The target is a Rieske domain-containing protein from Methanosarcina.

Target sequence: MVGKMSSEKVPEKGSNPDFEPPWFYAADENSLKEGKLLHVEPGGRNVLLLKTEGEIHAFTNICPHARCPMDRGRLEEFTLTCLCHGRRFDVRTGECLNDSLQLKRYKWKLEGGKIGVKIE

Starting minibinder: GPYYYVYELLENGEDPEEIRYFFQQTYKYYNEEYKEDDPEAYAEAMAEAKELKEELRRRGILP

Co-folded model of the target and the binder:
Amino acid sequence: MVGKMSSEKVPEKGSNPDFEPPWFYAADENSLKEGKLLHVEPGGRNVLLLKTEGEIHAFTNICPHARCPMDRGRLEEFTLTCLCHGRRFDVRTGECLNDSLQLKRYKWKLEGGKIGVKIE
Amino acid sequence: GPYYYVYELLENGEDPEEIRYFFQQTYKYYNEEYKEDDPEAYAEAMAEAKELKEELRRRGILP
């Protein structure tokens, strides 16, 4: 008996047949433009995808300070500033530049023009 | 309050473009997320936005 995976599953946000746990579909690569902040929910997790200086980064969409949405902030090169209280994060490391906070980062990969995010 | 960071930027004399950006984003956030889910927080945010918008216009930060 060859594989039984149904392609007719009821769609879940972040669900995609091209990715298997712990990897979940997050977005199409071509939907992520330079300088854009994209809130996605791979595996039900609130994740922010962004592209800056040609680099893709993935991290929590929930600010560790007051849980404000990071996708409502401002990205300038490698610095992401949270909307609510101005906490600034280096997107390459998740380090907060003006407080002792850490933005949780996620591993990601490209497969067939799609971005998958590792949710453990 | 809802516009804590905008007032901080104003107090510190920061770039008018940055102040405008965060005012507009905060306005959008409350309008999109709170109007139905927390009408009291929404009403508070809109009242503060009205006063802050007038101040920003006086300073030439908003049209």

All structures and binding changes described here come from computer modelling, and none has been measured.

## Design 1: Two tyrosines in helix 2

The binder substitutions Phe22Tyr and Gln25Tyr send computed binding far below that of the starting design, which serves as the reference. In the reference, Phe22 rests against the target's Arg74, Thr81 and Leu83, while Gln25 hydrogen-bonds to the backbone of target Arg72. An added hydroxyl at 22 or a bulky ring at 25 may fit poorly, but the variant has no reliable modelled pose to show which.

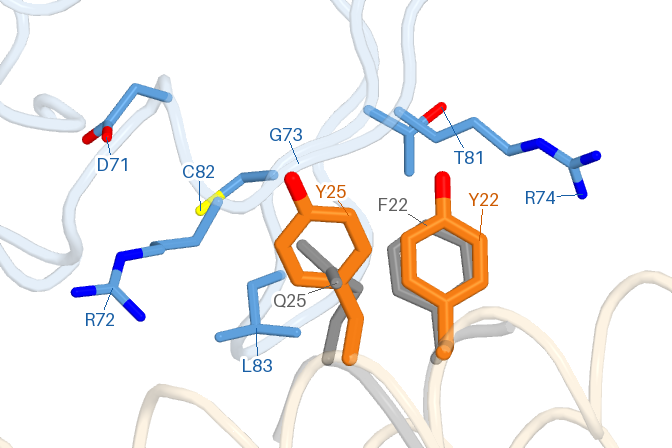
Phe22Tyr and Gln25Tyr laid onto the reference pose near target Arg72, Arg74 and Leu83, with old side chains gray, new ones orange and target residues blue. In every panel, a dashed line is a polar contact in that particular model; the text counts only contacts that most of the models share.

## Design 2: Moving a negative charge

With Glu18Tyr and Phe22Glu, the binder is predicted to bind much more weakly. Glu18 only grazes target Arg74 in the reference. The new contacts are uncertain, but trading the Phe22 ring for a carboxylate plausibly sacrifices nonpolar packing against target Leu83.

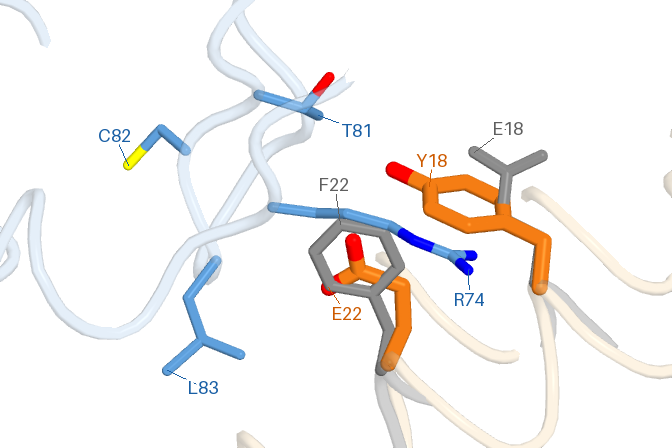
Glu18Tyr and Phe22Glu overlaid on the reference pose beside target Arg74, Thr81 and Leu83.

## Design 3: From helix 2 to helix 3

Gln25Arg, Glu33Asp, Glu36Ala and Ala41Ile together lower computed binding sharply. Glu36, in a loop, and Ala41, in helix 3, have no lasting target contact, whereas Glu33 forms a salt bridge with target Arg72. The variant cannot be placed reliably, but Arg25 might repel that arginine, and the shorter Asp33 might struggle to reach it.

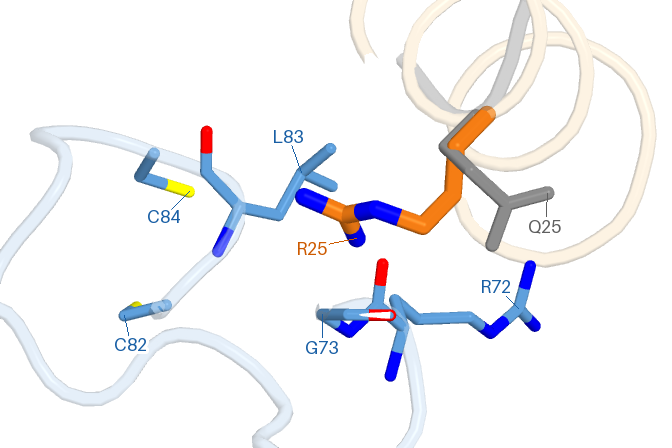
Gln25Arg superimposed on the reference pose near target Arg72, Gly73 and Leu83.

## Design 4: Three tyrosines and an aspartate

Combining Phe22Tyr, Gln25Tyr, Thr26Tyr and Glu33Asp drives computed binding far down and leaves the pose uncertain. The original Thr26 just brushes target Leu83. Because the first two substitutions already produce a large loss in design 1, this result says little about the other two.

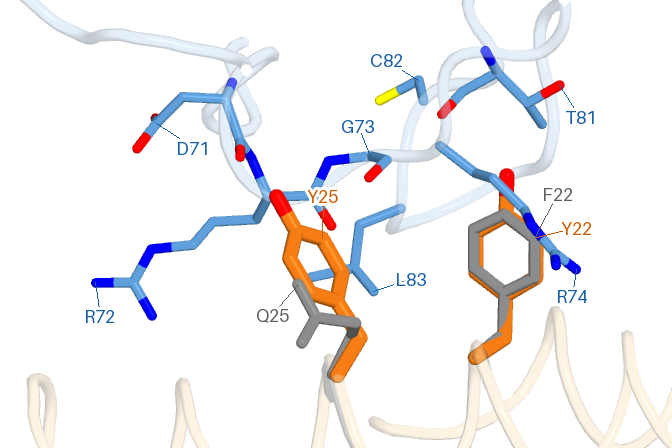
Phe22Tyr and Gln25Tyr on the reference pose, with target Arg72, Arg74 and Leu83.

## Design 5: Glutamates 17 and 33

The variant carrying Glu17Asn and Glu33Tyr is predicted to bind far more weakly. In the reference, Glu17 pairs with target Arg74 and Glu33 with target Arg72. No dependable pose emerges, but neither neutral replacement can form a salt bridge, which likely contributes to the loss.

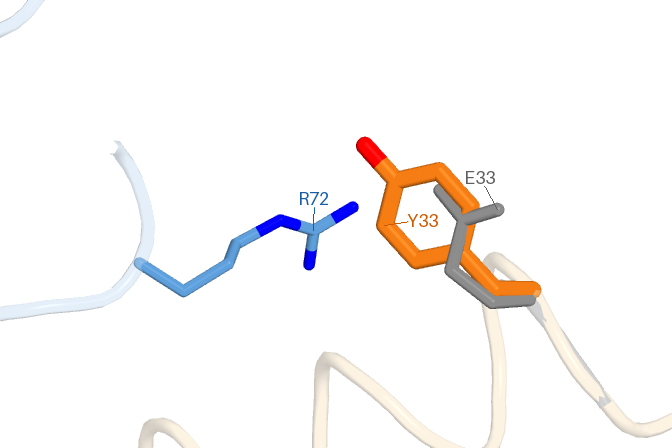
Glu33Tyr laid onto the reference pose beside target Arg72.

## Design 6: Tryptophan and isoleucine

Tyr29Trp and Glu32Ile bring computed binding down, though less steeply than the preceding changes. Tyr29 lies against the target's Pro69, Arg72 and Leu83, and Glu32 forms a salt bridge with that same arginine. Isoleucine removes the charge, and the larger tryptophan may fit differently, although their contacts remain unresolved.

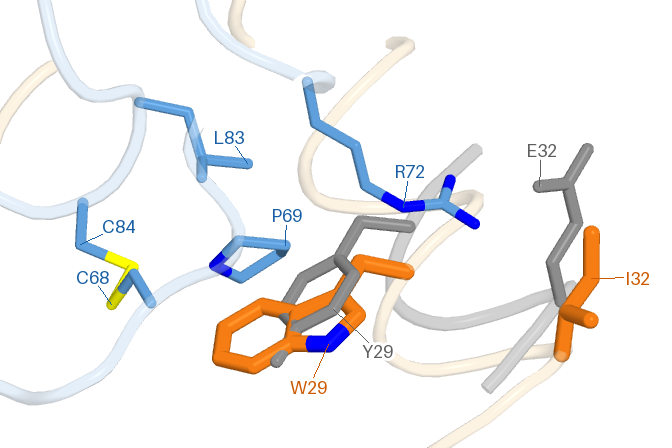
Tyr29Trp and Glu32Ile near target Pro69, Arg72 and Leu83.

## Design 7: The tyrosines of helix 1

After Tyr4Asn and Tyr5Ser, computed binding falls steeply. Both original rings lean on target His85, and Tyr5 also meets target Thr81 and Gly86. Small polar side chains probably cannot cover this surface, and the model finds no convincing placement for the variant.

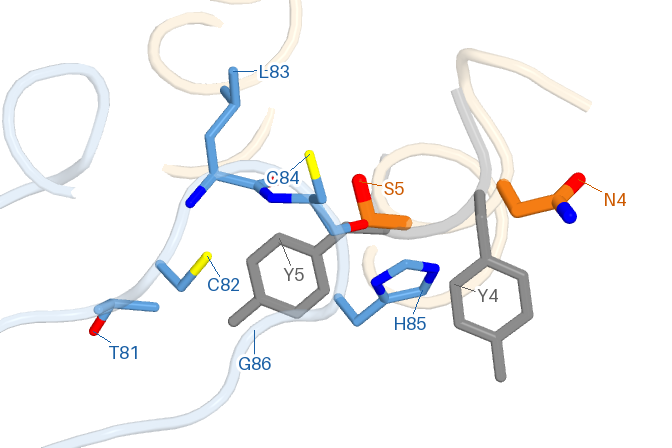
Tyr4Asn and Tyr5Ser overlaid on the reference pose near target Thr81, His85 and Gly86.

## Design 8: Positions 5 and 33

Tyr5Gln with Glu33Val is predicted to bind much more weakly. The pair removes both the ring beside target His85 and a carboxylate paired with target Arg72. Either loss could matter, and the uncertain pose does not separate them.

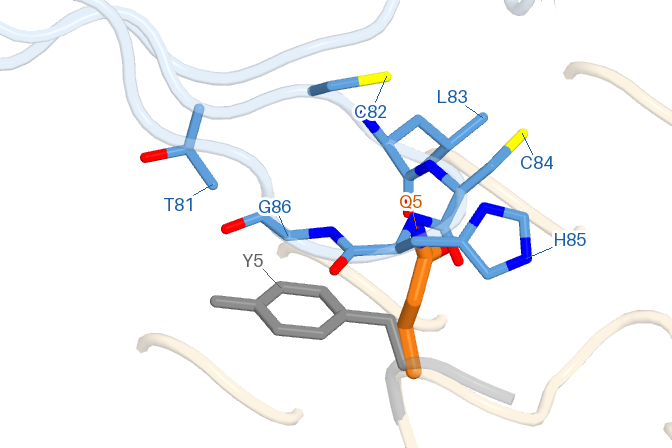
Tyr5Gln on the reference pose, beside target Thr81, His85 and Gly86.

## Design 9: Hydrogen bonds to the backbone

Tyr21Phe and Gln25His cause a large drop in computed binding. Tyr21 lies along target Arg74 and hydrogen-bonds to the backbone of target Gly73. Phenylalanine lacks the hydroxyl for that bond, while histidine puts a rigid ring where Gln25 meets the target backbone. Without a trustworthy pose, lost bonding cannot be distinguished from crowding.

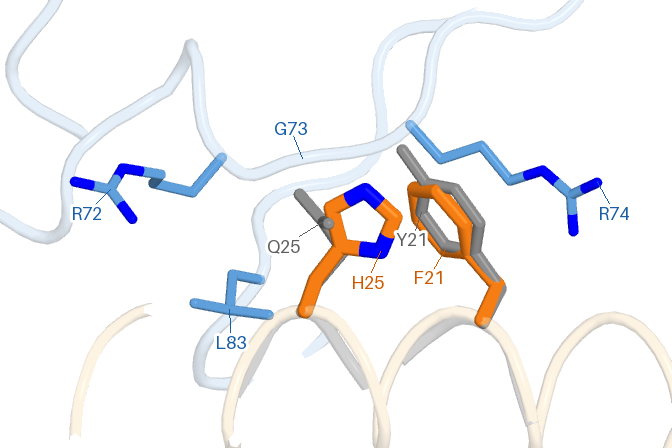
Tyr21Phe and Gln25His superimposed on the reference pose near target Arg72, Gly73 and Arg74.

## Design 10: Aromatic exchanges and an arginine

With Tyr5Phe, Tyr21Trp, Phe22Tyr and Glu32Arg, computed binding goes far down. The three packing positions stay aromatic, but position 32 now carries the same charge as its former partner, target Arg72. Repulsion and altered ring fit are both possible causes, since the new arrangement is undetermined.

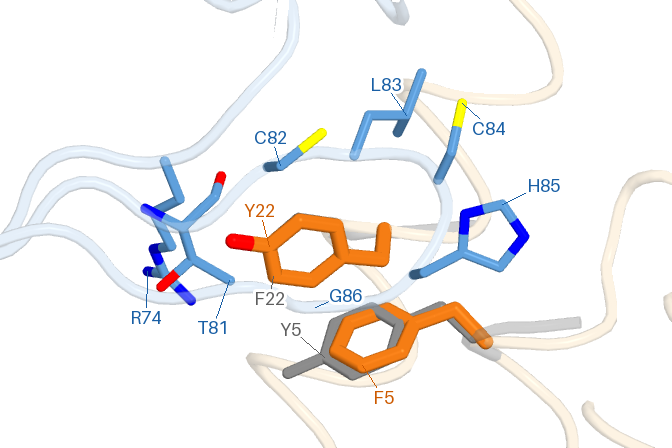
Tyr5Phe and Phe22Tyr on the reference pose, with target Arg74, Leu83 and His85.

## Design 11: Lysines, asparagine and leucine

A binder bearing Glu18Lys, Tyr21Asn, Phe22Leu and Glu33Lys is predicted to bind far more weakly. It gives up the rings against target Arg74 and an acid facing target Arg72. Its pose is unclear, but lysines seem poorly suited to these positively charged neighbours.

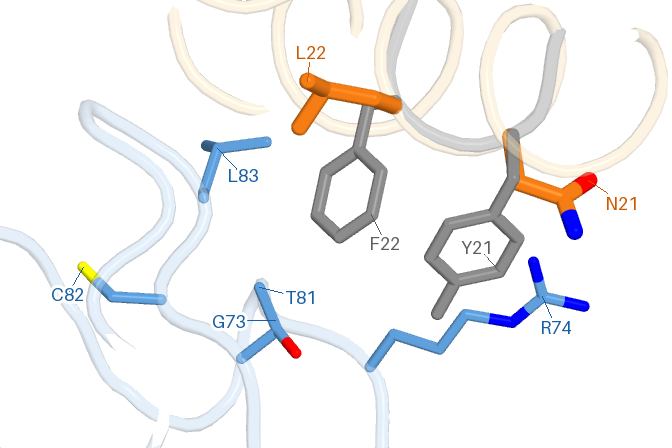
Tyr21Asn and Phe22Leu laid onto the reference pose near target Gly73, Arg74 and Leu83.

## Design 12: Smaller side chains at 25 and 27

Gln25Ala and Tyr27Val raise computed binding greatly, and this design becomes the reference. Ala25 cannot make glutamine's hydrogen bond and only skims target Arg72 and Leu83. Position 27 has no persistent target contact before or after. Elsewhere, binder Glu32 gains packing against Arg72, while Tyr21 loses its bond to target Gly73.

Those backbone hydrogen bonds thus appear dispensable. Alanine is small and favors helices, so it may help helix 2 settle against the target, although its effect cannot be separated from that of Val27.

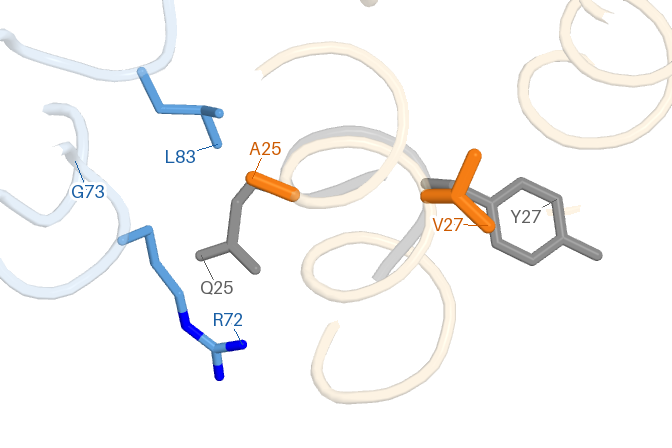
Gln25Ala and Tyr27Val, shown with target Arg72, Gly73 and Leu83.

## Design 13: The N terminus and helix 2

Adding Gly1Met, Tyr3Phe, Asn31Asp and Lys35Arg gives a design predicted to bind more tightly, and all four are carried into the new reference. Positions 1 and 3 lie in the opening loop, and 31 and 35 in helix 2. None steadily touches the target in either design, so direct contacts do not explain the gain.

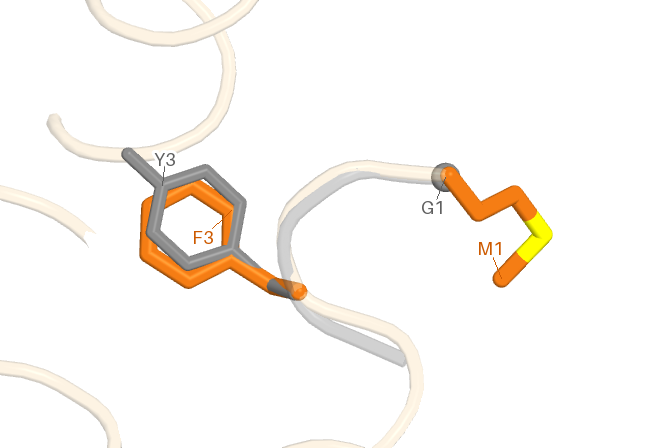
Gly1Met and Tyr3Phe, with no target residue near enough to draw.

## Design 14: Along one face of helix 2

Glu17Phe, Tyr21Ser, Tyr29Lys and Glu33Tyr take computed binding far below the new reference. Target Arg74 and Arg72 each lose an acidic partner and an aromatic neighbour. The variant has no clear pose, but these losses, perhaps with repulsion from Lys29, could account for the drop.

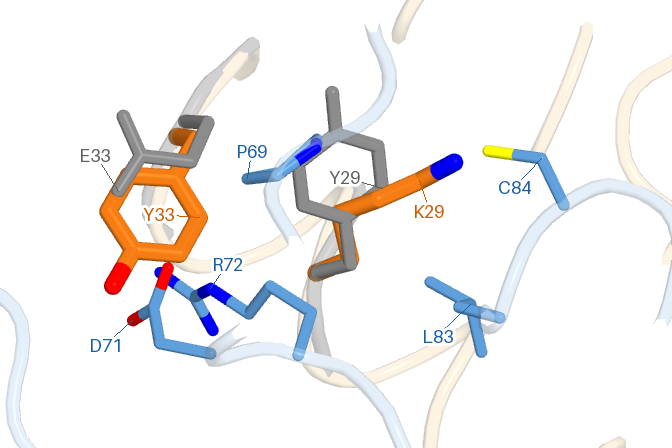
Tyr29Lys and Glu33Tyr overlaid on the reference pose near target Pro69, Arg72 and Leu83.

## Design 15: Positions 5, 22, 32 and 33

The combination of Tyr5Phe, Phe22Met, Glu32Ser and Glu33Gln is predicted to bind much more weakly. Both reference glutamates press against target Arg72 and form salt bridges that serine and glutamine cannot reproduce. Changing the rings beside target Thr81 may add to the cost, though the new contacts are doubtful.

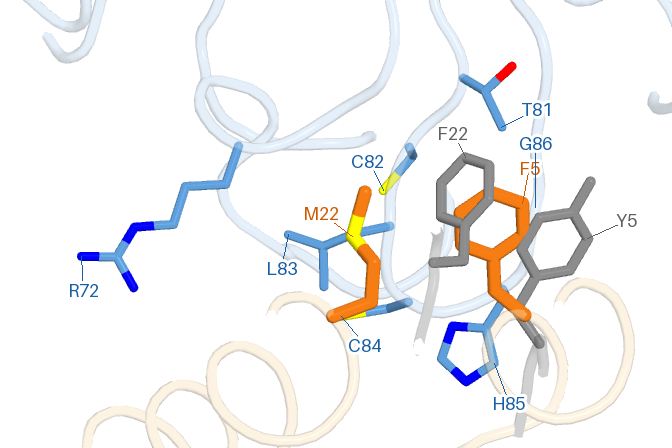
Tyr5Phe and Phe22Met near target Thr81, Leu83 and His85.

## Design 16: Positions 5, 22, 29 and 32

Tyr5Phe, Phe22Asp, Tyr29Val and Glu32Asp push computed binding sharply down, with no settled pose. Phe22 and Tyr29 both contact target Leu83 in the reference, and a charged aspartate and a short valine probably cover it poorly. Asp32 keeps its charge but has less reach toward target Arg72.

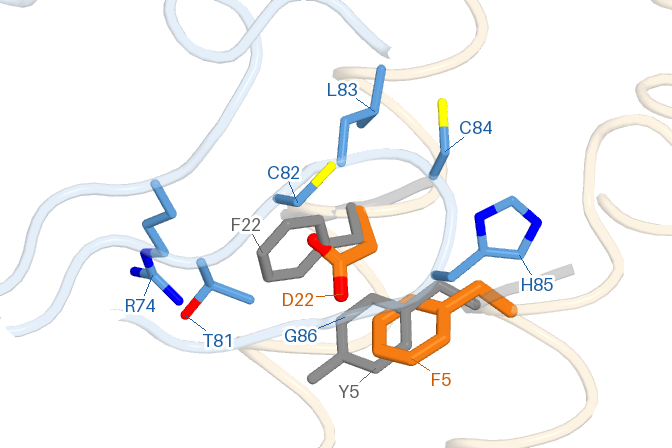
Tyr5Phe and Phe22Asp on the reference pose, beside target Arg74, Thr81 and Leu83.

## Design 17: Redistributing tyrosines

With Tyr5Leu, Tyr29Ser, Glu32Tyr and Glu33Tyr, the binder is predicted to bind far more weakly. Packing rings disappear from 5 and 29, and new rings replace the acids paired with target Arg72. Tyrosine can stack against arginine, but nothing in this poorly defined complex suggests that it compensates.

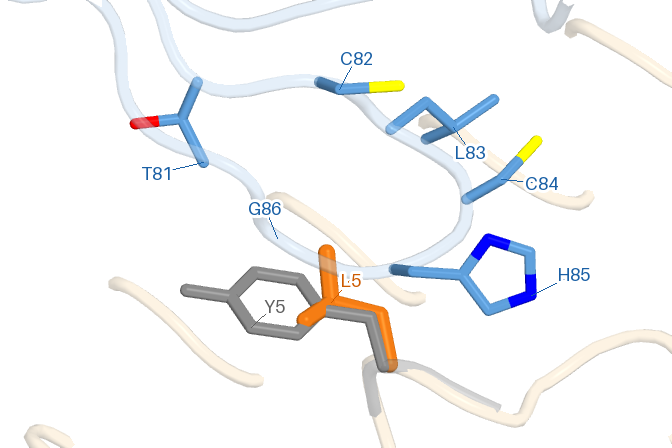
Tyr5Leu superimposed on the reference pose near target Thr81, His85 and Gly86.

## Design 18: Isoleucine and arginine

Tyr5Ile and Lys28Arg lower computed binding greatly. Ile5 keeps contact with target Gly86 and picks up Leu83, but loses the tyrosine's contacts with Thr81 and His85. Position 28 only grazes target Arg72 in either form. Binder Glu18 gains a salt bridge to target Arg88, and Tyr21 regains its bond to the backbone of target Gly73. The lost aromatic packing may outweigh these polar gains, though neither substitution is tested alone.

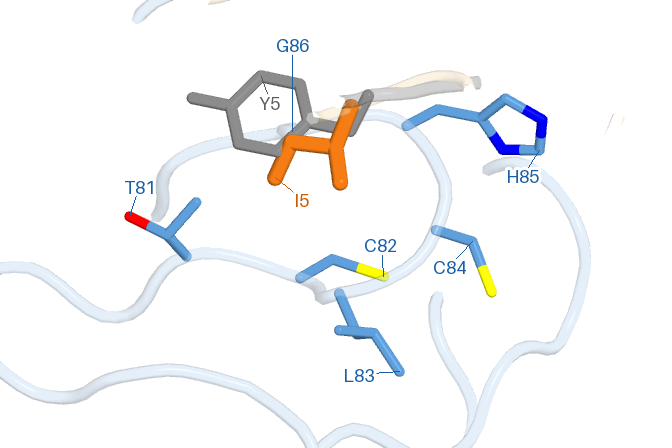
Tyr5Ile beside target Thr81, Leu83, His85 and Gly86.

## What the target asks of a binder

Design 13 is the best overall, with a confidently modelled interface, and is predicted to bind far more tightly than the start. It carries Gly1Met, Tyr3Phe, Gln25Ala, Tyr27Val, Asn31Asp and Lys35Arg.

Final sequence: MPFYYVYELLENGEDPEEIRYFFQATVKYYDEEYREDDPEAYAEAMAEAKELKEELRRRGILP

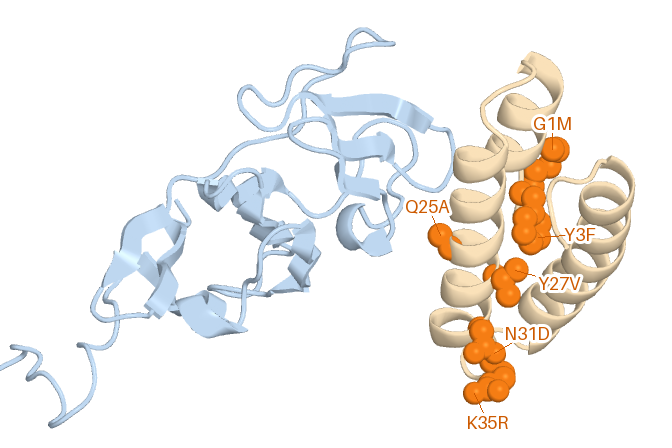
The final complex, with the target pale blue, the binder pale orange and side chains changed from the start as orange spheres.

The predictions favor aromatic packing flanked by acidic side chains. On binder helix 1, Tyr4 and Tyr5 cover target His85, with Tyr5 extending to Thr81 and Gly86. On helix 2, Tyr21 and Phe22 lie against target Arg74, Phe22 and Tyr29 share target Leu83, and Tyr29 also meets target Pro69 and Arg72. Glutamates complement the target's arginines, with Glu17 facing Arg74 and both Glu32 and Glu33 facing Arg72.

The predictions also favor a small alanine at 25, accompanied by valine at 27. They disfavor combinations that replace the interface rings, neutralize or reverse those glutamates, or put a bulky residue at 25. Because every design changes several residues, these preferences are firmer as a pattern than at any single position.